Editing an antibody Fv against a Novel toxin 21 domain-containing protein

The target is a Novel toxin 21 domain-containing protein from Bdelloidea, or possibly one domain of it: MANRTSRPRMREDEAEELIVAQGYRKTNMRLHGRSVYYNPQKPNNIQYITYDVDGHNGGVWKAGNKKWAENGGRSASRSGTYDENLNKIGD

The starting Fv: VH: DVKLVESGGGLVKLGGSLKLSCAASGFTLYSRLISWVRQTPEKRLELVATIHVRINLIYHPDTMKGRFTISRDNAKNTLYLQMSSLKSEDTALYYCARYKRGPSRAMEYWGQGTTLTVSS VL: DVVMTQTPLSLPVSLGDPASISCRSSQSLLLEDGDNQLHWYLQKPGQSPKLLIYKASNRASGVPDKFSGSGSGTDFTLKISRVEAEDQGVYFCSQSLQLGITFGGGTKLEIK

Predicted structure:
């Protein structure tokens, strides 16, 4: 439990503050009732991002490309779980 | 009782250097977006630098790049603004400010400021 | 840089009268979600700035309802329904589209 598994879950408003600071802008798109943020200057697989409601593995963001975001965020496309620094930490 | 206390201001010669401090109490700087903002003698407000420690975010407006460096000491819950190659236009009252939570980037809490005067 | 222009620069007002301050930005501050990234601050004499209004129309904590903000896109207005002596100071608007935050030049409100 010490260094990899049960970090305190980042609150959604804190996560949103961080992602906007990293150049993402809020869109009118929503996934599972949460806002989708977009940054065209990021690599294709993380251009669309939403708060990770489940928070398992210490994740902050689910991210993917446009197709993933338009397909309801489902795992059939290129999604992943990311920490607050946008490091991929899981699928 | 959120407080931000700036210090380290003073009189400095053209081309000189000075380090300002922003000590926080009532919250931890690590998880908050914080900016240095200065107010000129003409009372205009200008962003100087922004930091978020947790995500290693450091931002300087283009007009400030290369001369000012923002840093921190987490143990002291304190931010620093290292200023070098000072010009007369750097004379100002320097504030640190904490942003409101969420995506708005509104500056919710401001310190009392510390004055830098650059003389020839 | 997003240029913020405030008018008037000086606003003398009789005690109890309403006041209105205009802020214009060189770029639209309206995001896709309908939020405007425009904020208002009051700096009372001898004090640091304090947040009054965020996202064009939301009052900050502890701000009386006599302060209201409106507008969208590039044109914004701050209104004070009944000016009191404690409302004196310099009002600033600010944009926050990105980390490169900029401020208007300020409007000094004084009781005449």
């Amino acid at each position: 439990m010490a260094n990899r598994t049960s970090r305190p879950r980042m609150r959604e408003d804190e996560a949103e503050e961080l992602i906007v600071a990293q150049g993402y802008r809020k869109t009118n798109m929503r996934l599972h009732g949460r806002s989708v943020y977009y940054n065209p200057q990021k690599p294709n697989n993380i251009q669309y991002i939403t708060y990770d409601v489940d928070g398992h593995n210490g994740g902050v963001w689910k991210a993917g490309n446009k197709k993933w975001a338009e397909n309801g965020g489902r795992s059939a496309s290129r999604s992943g779980t990311y920490d607050e620094n946008l490091n991929k930490i899981g699928d | 009782d959120v407080k931000l206390v700036e210090s380290g201001g003073g009189l400095v010669k053209l081309g000189g250097s000075l380090k300002l401090s922003c000590a926080a109490s009532g919250f931890t700087l690590y998880s908050r977006l914080i900016s240095w903002v200065r107010q000129t003698p003409e009372k205009r407000l200008e962003l100087v630098a922004t930091i978020h420690v947790r995500i290693n975010l450091i931002y300087h407006p283009d007009t400030m790049k290369g001369r000012f460096t923002i840093s921190r000491d987490n143990a002291k819950n304190t931010l620093y603004l290292q200023m070098s190659s000072l010009k007369s236009e750097d004379t100002a009252l320097y504030y640190c400010a904490r942003y409101k939570r969420g995506p708005s980037r509104a500056m919710e809490y401001w310190g009392q400021g510390t004055t830098l005067t650059v003389s020839s | 840089d997003v240029v913020m222009t405030q008018t008037p620069l000086s606003l003398p007002v009789s005690l109890g009268d309403p006041a209105s301050i205009s802020c214009r930005s060189s770029q639209s501050l309206l995001l896709e979600d309908g939020d405007n990234q425009l904020h208002w601050y009051l700096q009372k004499p001898g004090q640091s700035p304090k947040l009054l209004i965020y996202k064009a129309s939301n009052r900050a904590s502890g701000v009386p309802d006599k302060f209201s903000g409106s507008g969208s896109g590039t044109d914004f207005t701050l209104k004070i329904s009944r000016v009191e002596a404690e409302d004196q100071g310099v009002y600033f608007c600010s944009q926050s589209l990105q980390l490169g935050i900029t401020f208007g030049g300020g409007t000094k409100l004084e009781i005449k």

The site is an acid-rich helix running from D13 to Q22, with hydrophobic residues at L18, V20 and A21. Neighboring loops contribute M10, R11, R25 to N28, Y37, E84 and N85. In the starting model, VH covers most of the helix, while VL reaches the loop carrying the basic pair R25 and K26. Binder residues are always marked VH or VL, and unmarked ones belong to the target. Numbering is sequential along each chain and follows no antibody scheme.

All structures and binding outcomes here are computed, and none has been measured. Each design is made from and compared with the template, meaning the best design so far.

The first design makes the edit VL D33H in CDR-L1, and predicted binding is essentially unchanged. The aspartate forms a salt bridge with K26, whereas histidine only rests against that lysine. A backbone hydrogen bond between VH G102 and D13 also disappears. The contacts do not explain why these losses cost so little, and the starting Fv remains the template.

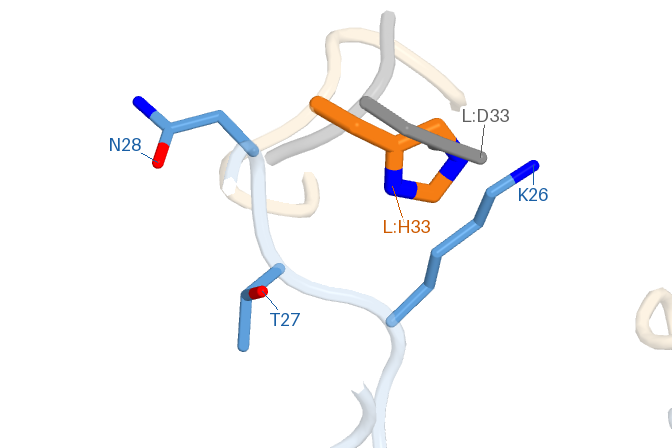
VL D33H beside target K26, T27 and N28, with the old side chain in gray, the new one in orange and target residues in blue. Each close-up shows one of several predicted models, with close polar atoms joined by dashes; only those that persist from model to model count as bonds in the text.

With VH R101N and VH G102E in CDR-H3, the Fv is predicted to bind worse. In the template, VH R101 forms salt bridges with E14 and E17, despite the like charge of R11 nearby, and VH G102 bonds backbone to backbone with D13. The edited Fv cannot be placed reliably on the target. Removing a positive charge and adding a negative one beside an acidic helix is a plausible cause, though the edits cannot be separated.

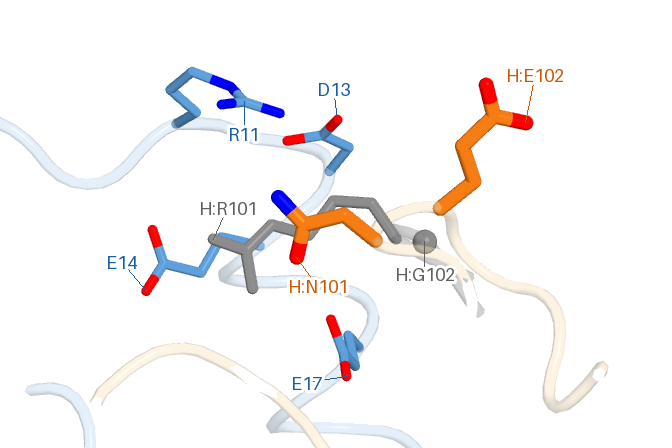
VH R101N and VH G102E laid onto the template's pose, with target R11, D13, E14 and E17.

Pairing VH K100H in CDR-H3 with VL L97V in CDR-L3 ranks lower. The lysine only grazes E17, and the leucine lies against R25. A shorter valine might fail to reach that arginine, but the new pose is too uncertain to tell. Neither edit is kept.

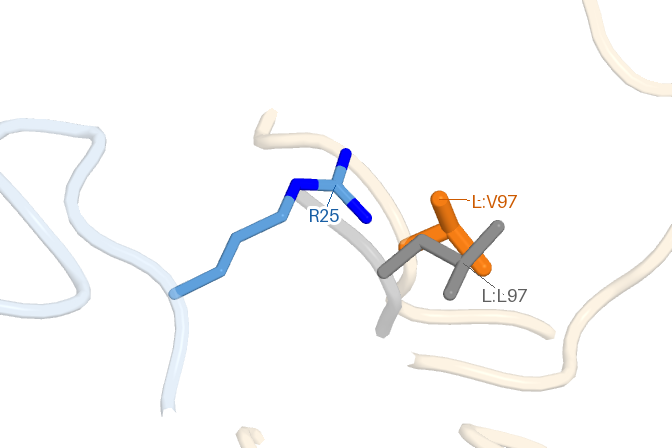
VL L97V next to target R25.

The next design combines VH K100L and VH P103D, both in CDR-H3, and predicted binding is improved. Leucine skims E17 much as the lysine does. Where the proline sits against E16, the aspartate forms a salt bridge with K26, which may outweigh having its negative charge close to E16. Elsewhere, VH G102 gains a backbone hydrogen bond with E17, and VL E32 loses its packing against T27. The new salt bridge is an appealing explanation, but neither edit is tested alone. Both go into the template.

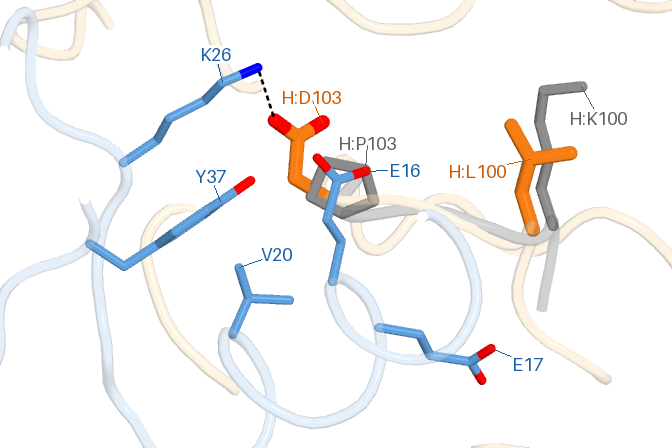
VH P103D and VH K100L with target E16, E17, V20, K26 and Y37.

Adding VL Q37L in CDR-L1 is predicted to stabilize the complex. Neither glutamine nor leucine holds a consistent target contact at this stage. The gains appear elsewhere: VH D103 hydrogen bonds to Y37, and VL E32 sits against T27 and bonds to the backbone of N28. The effect therefore looks indirect, perhaps through how the binding loops settle. This design becomes the template.

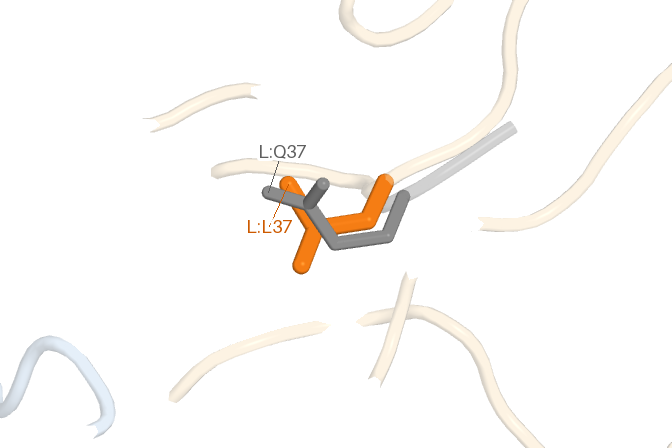
VL Q37L, with no target residue near enough to be drawn.

VH R54L together with VH I55L, in CDR-H2, is expected to give a much weaker binder. The template's arginine lies against M10 and forms salt bridges with E14 and E84, while the isoleucine contacts L18 and Q22. No dependable pose emerges for this design. Leucine cannot pair with either glutamate, which may account for part of the drop.

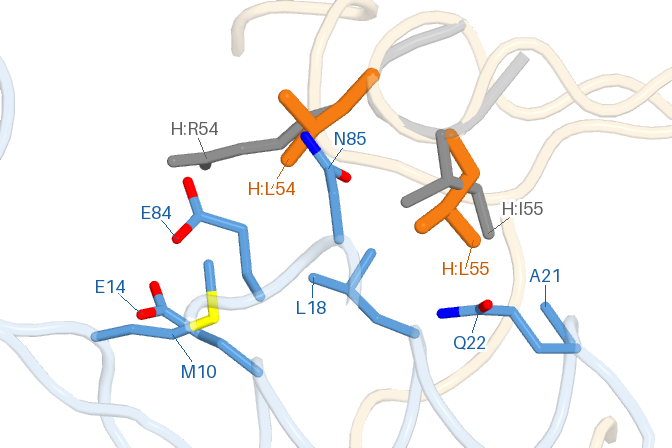
VH R54L and VH I55L among target M10, E14, L18, Q22 and E84.

The single edit VH I55T greatly reduces predicted binding. Threonine keeps isoleucine's branching next to the backbone, but it is smaller and carries a hydroxyl. That probably makes it a poor cover for L18 and the nonpolar part of Q22, although the model gives no trustworthy placement to confirm it.

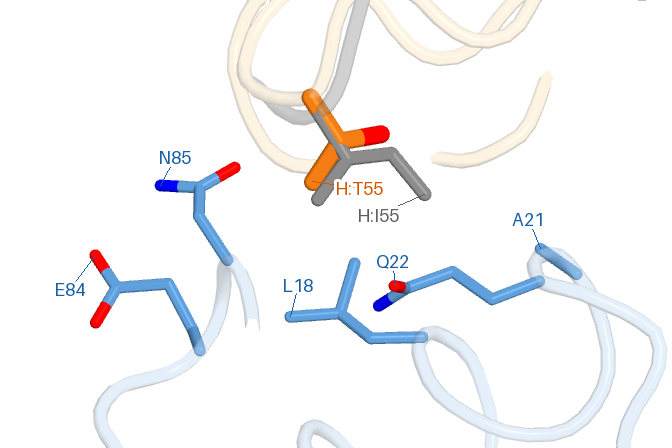
VH I55T laid onto the template's pose, near target L18, A21, Q22, E84 and N85.

On its own, VH I55L ranks lower than the template. Leucine still touches L18 and Q22, so the contacts do not explain the loss. Taken with the threonine result, it suggests that this position needs isoleucine's shape as well as its hydrophobic bulk. The drop is smaller than when VH R54L is also present, implying that removing the arginine has a cost of its own. The template keeps both original residues.

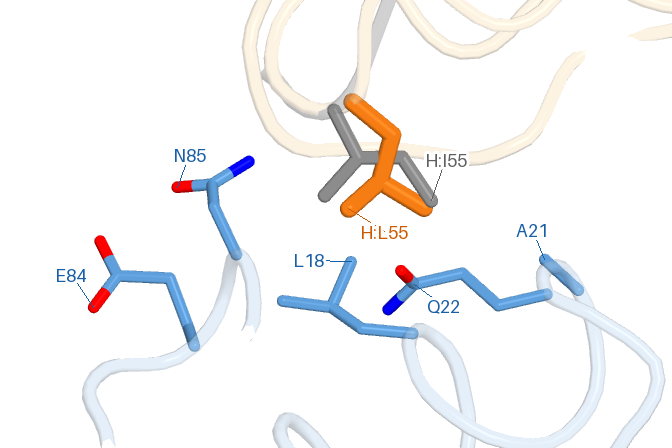
VH I55L near target L18, A21, Q22, E84 and N85.

A design carrying VH H52M in CDR-H2 and VL E32Y in CDR-L1 is predicted to bind far worse. In the template, the histidine leans on L18, and the glutamate lies along T27 and N28, hydrogen bonding to the N28 backbone. The edits alter separate parts of the interface at once, and without a reliable pose, neither can be singled out. Both are dropped.

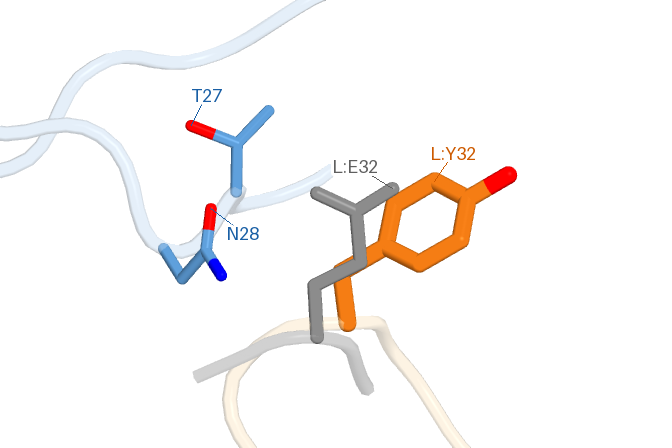
VL E32Y beside target T27 and N28.

Combining VH Y99L in CDR-H3 with VL D33N is predicted to destabilize the complex strongly. Tyrosine and leucine alike only brush E17. The asparagine stays against K26 but lacks the charge for a salt bridge. Further away, VH R54 loses its salt bridge to E14, VH D103 its hydrogen bond to Y37, and VH R105 its packing against V20. Since histidine at VL 33 is tolerated in the starting Fv, the missing charge may not be the whole story, and the tyrosine could be supporting its loop.

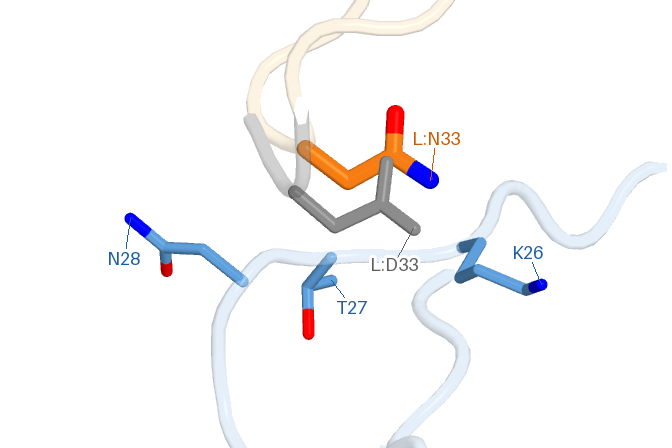
VL D33N beside target K26, T27 and N28.

VH R54N with the CDR-L1 edit VL D35T ranks far lower. The short asparagine gives up the arginine's contacts with M10, E14 and E84 and scarcely reaches N85. Threonine loses the salt bridge that VL D35 makes with K26 and finds no lasting replacement. The hydrogen bonds from VH D103 to Y37 and from VL E32 to N28 go too. Losing charge pairs on both chains is a likely cause, with each edit's share unknown.

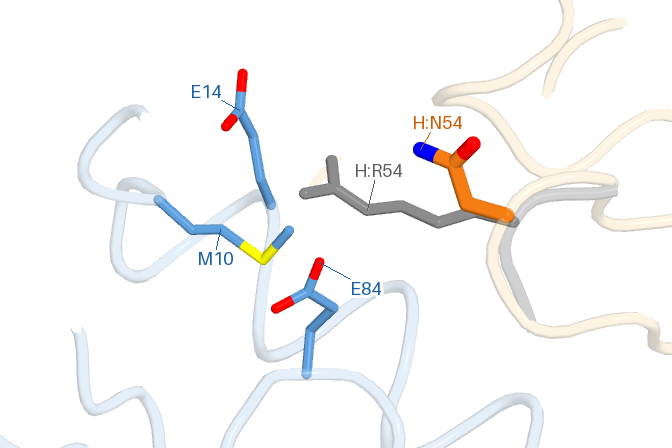
VH R54N with target M10, E14 and E84.

When VH G102T is paired with VL D33Q, predicted binding is sharply reduced. The template's glycine makes backbone hydrogen bonds with D13 and E17, a close approach that may leave little room for a side chain. Glutamine, meanwhile, has no charge to offer K26. Both explanations are tentative, because the model cannot settle where this Fv sits.

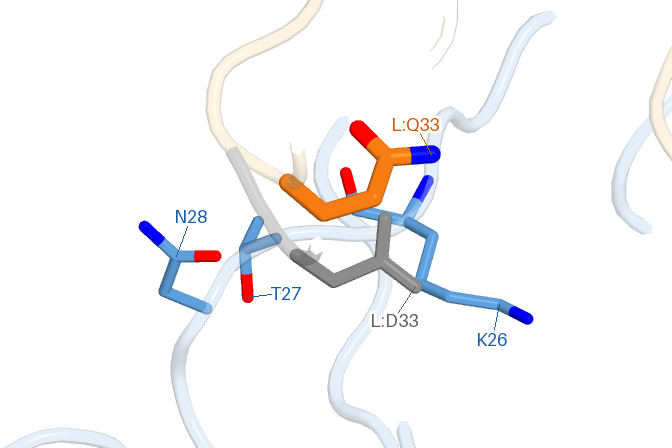
VL D33Q beside target K26, T27 and N28.

VL D33L alone is expected to make a weaker binder. Leucine spreads over K26, T27 and N28 but cannot keep the salt bridge. VH D103 also loses its bonds to K26 and Y37, and VH G102 its bond to E17. Although VL L97 gains a backbone hydrogen bond to R25, the positive VH R105 now lies near that same arginine. Extra nonpolar contact seems a poor substitute for the polar network around K26. Histidine may fare better at this position because it is polar, or because it is tested in an earlier template.

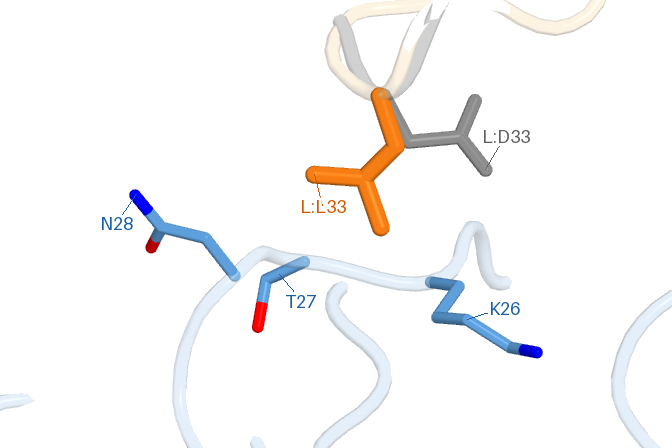
VL D33L with target K26, T27 and N28, the template laid onto the new pose.

With VH H52V in CDR-H2 and VH R105L in CDR-H3, the Fv is predicted to bind better. Valine makes only glancing contact with L18, less than the histidine does. Leucine keeps the arginine's packing against V20 but not its hydrogen bond to the V20 backbone. VH I55 picks up N85 and VH L57 picks up Q22, while VH R54 loses its salt bridge to E14. Removing a positive charge near R25 may help, as may a smaller residue letting CDR-H2 settle differently. Both edits join the template.

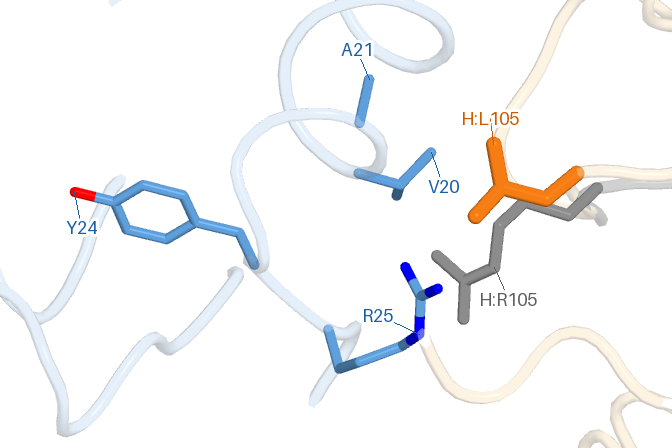
VH R105L with target V20, A21, Y24 and R25.

VH S31E in CDR-H1, together with the reversion VH V52H, leaves predicted binding about the same. The serine just reaches L18, whereas glutamate has no stable target contact. Histidine again rests on L18, but packing is lost between VH R54 and M10, VH L57 and Q22, and VH D103 and Y37. This hints that VH R105L matters more than VH H52V in the previous gain, though the added glutamate clouds the comparison. The template stays as it is.

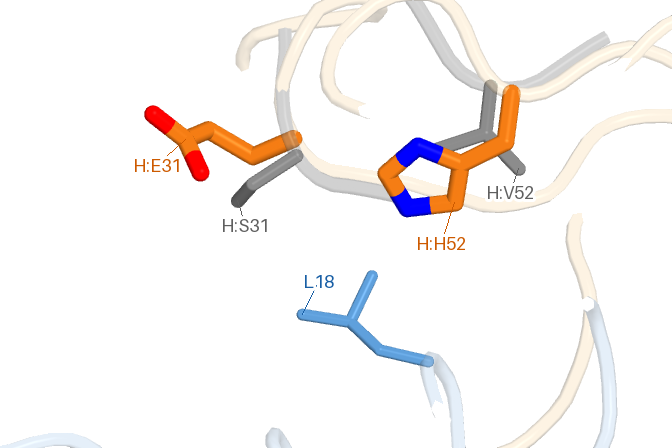
VH V52H and VH S31E near target L18.

The best design overall carries VH H52V, VH K100L, VH P103D, VH R105L and VL Q37L: VH: DVKLVESGGGLVKLGGSLKLSCAASGFTLYSRLISWVRQTPEKRLELVATIVVRINLIYHPDTMKGRFTISRDNAKNTLYLQMSSLKSEDTALYYCARYLRGDSLAMEYWGQGTTLTVSS VL: DVVMTQTPLSLPVSLGDPASISCRSSQSLLLEDGDNLLHWYLQKPGQSPKLLIYKASNRASGVPDKFSGSGSGTDFTLKISRVEAEDQGVYFCSQSLQLGITFGGGTKLEIK

It ranks far higher than the starting Fv, and its interface is predicted with moderate confidence.

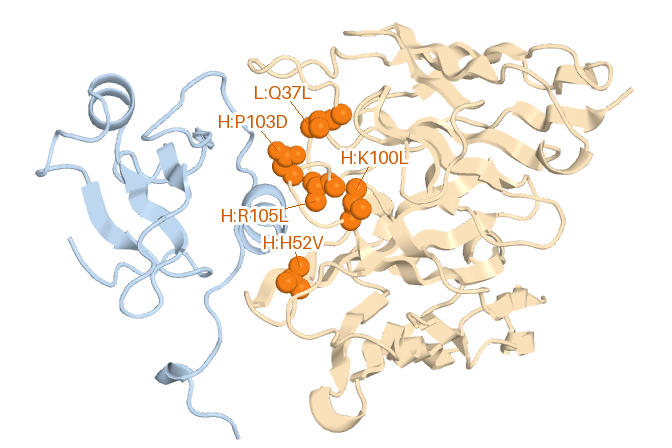
The whole final complex, with the target in pale blue, the binder in pale orange and side chains that differ from the start as orange spheres.

Against this target, the predictions favor positive side chains facing the acidic patch. In the final model, VH R101 pairs with E14 and E17, VH R32 with E17, and VH R54 with E84, while glycine at VH 102 brings the backbone against the helix. Around K26 they favor negative side chains, supplied by VH D103, VL D33 and VL D35, with VL E32 holding the adjacent T27 and N28.

Between these charged regions, the predictions favor aliphatic side chains: isoleucine at VH 55 over L18 and Q22, VH L105 on V20, and VH L33, VH L57 and VL L99 around A21. R25 is met by VL L31 and VL L37 and by backbone hydrogen bonds from CDR-L3. Several of these positions are never edited, so their roles rest on the model alone.

The clearest things to avoid are threonine or leucine at VH 55 and leucine at VL 33, each of which reduces predicted binding by itself. Replacing VH R54, VH Y99, VH R101, VH G102, VL E32, VL D35 or VL L97 also looks risky, though that evidence comes only from paired edits.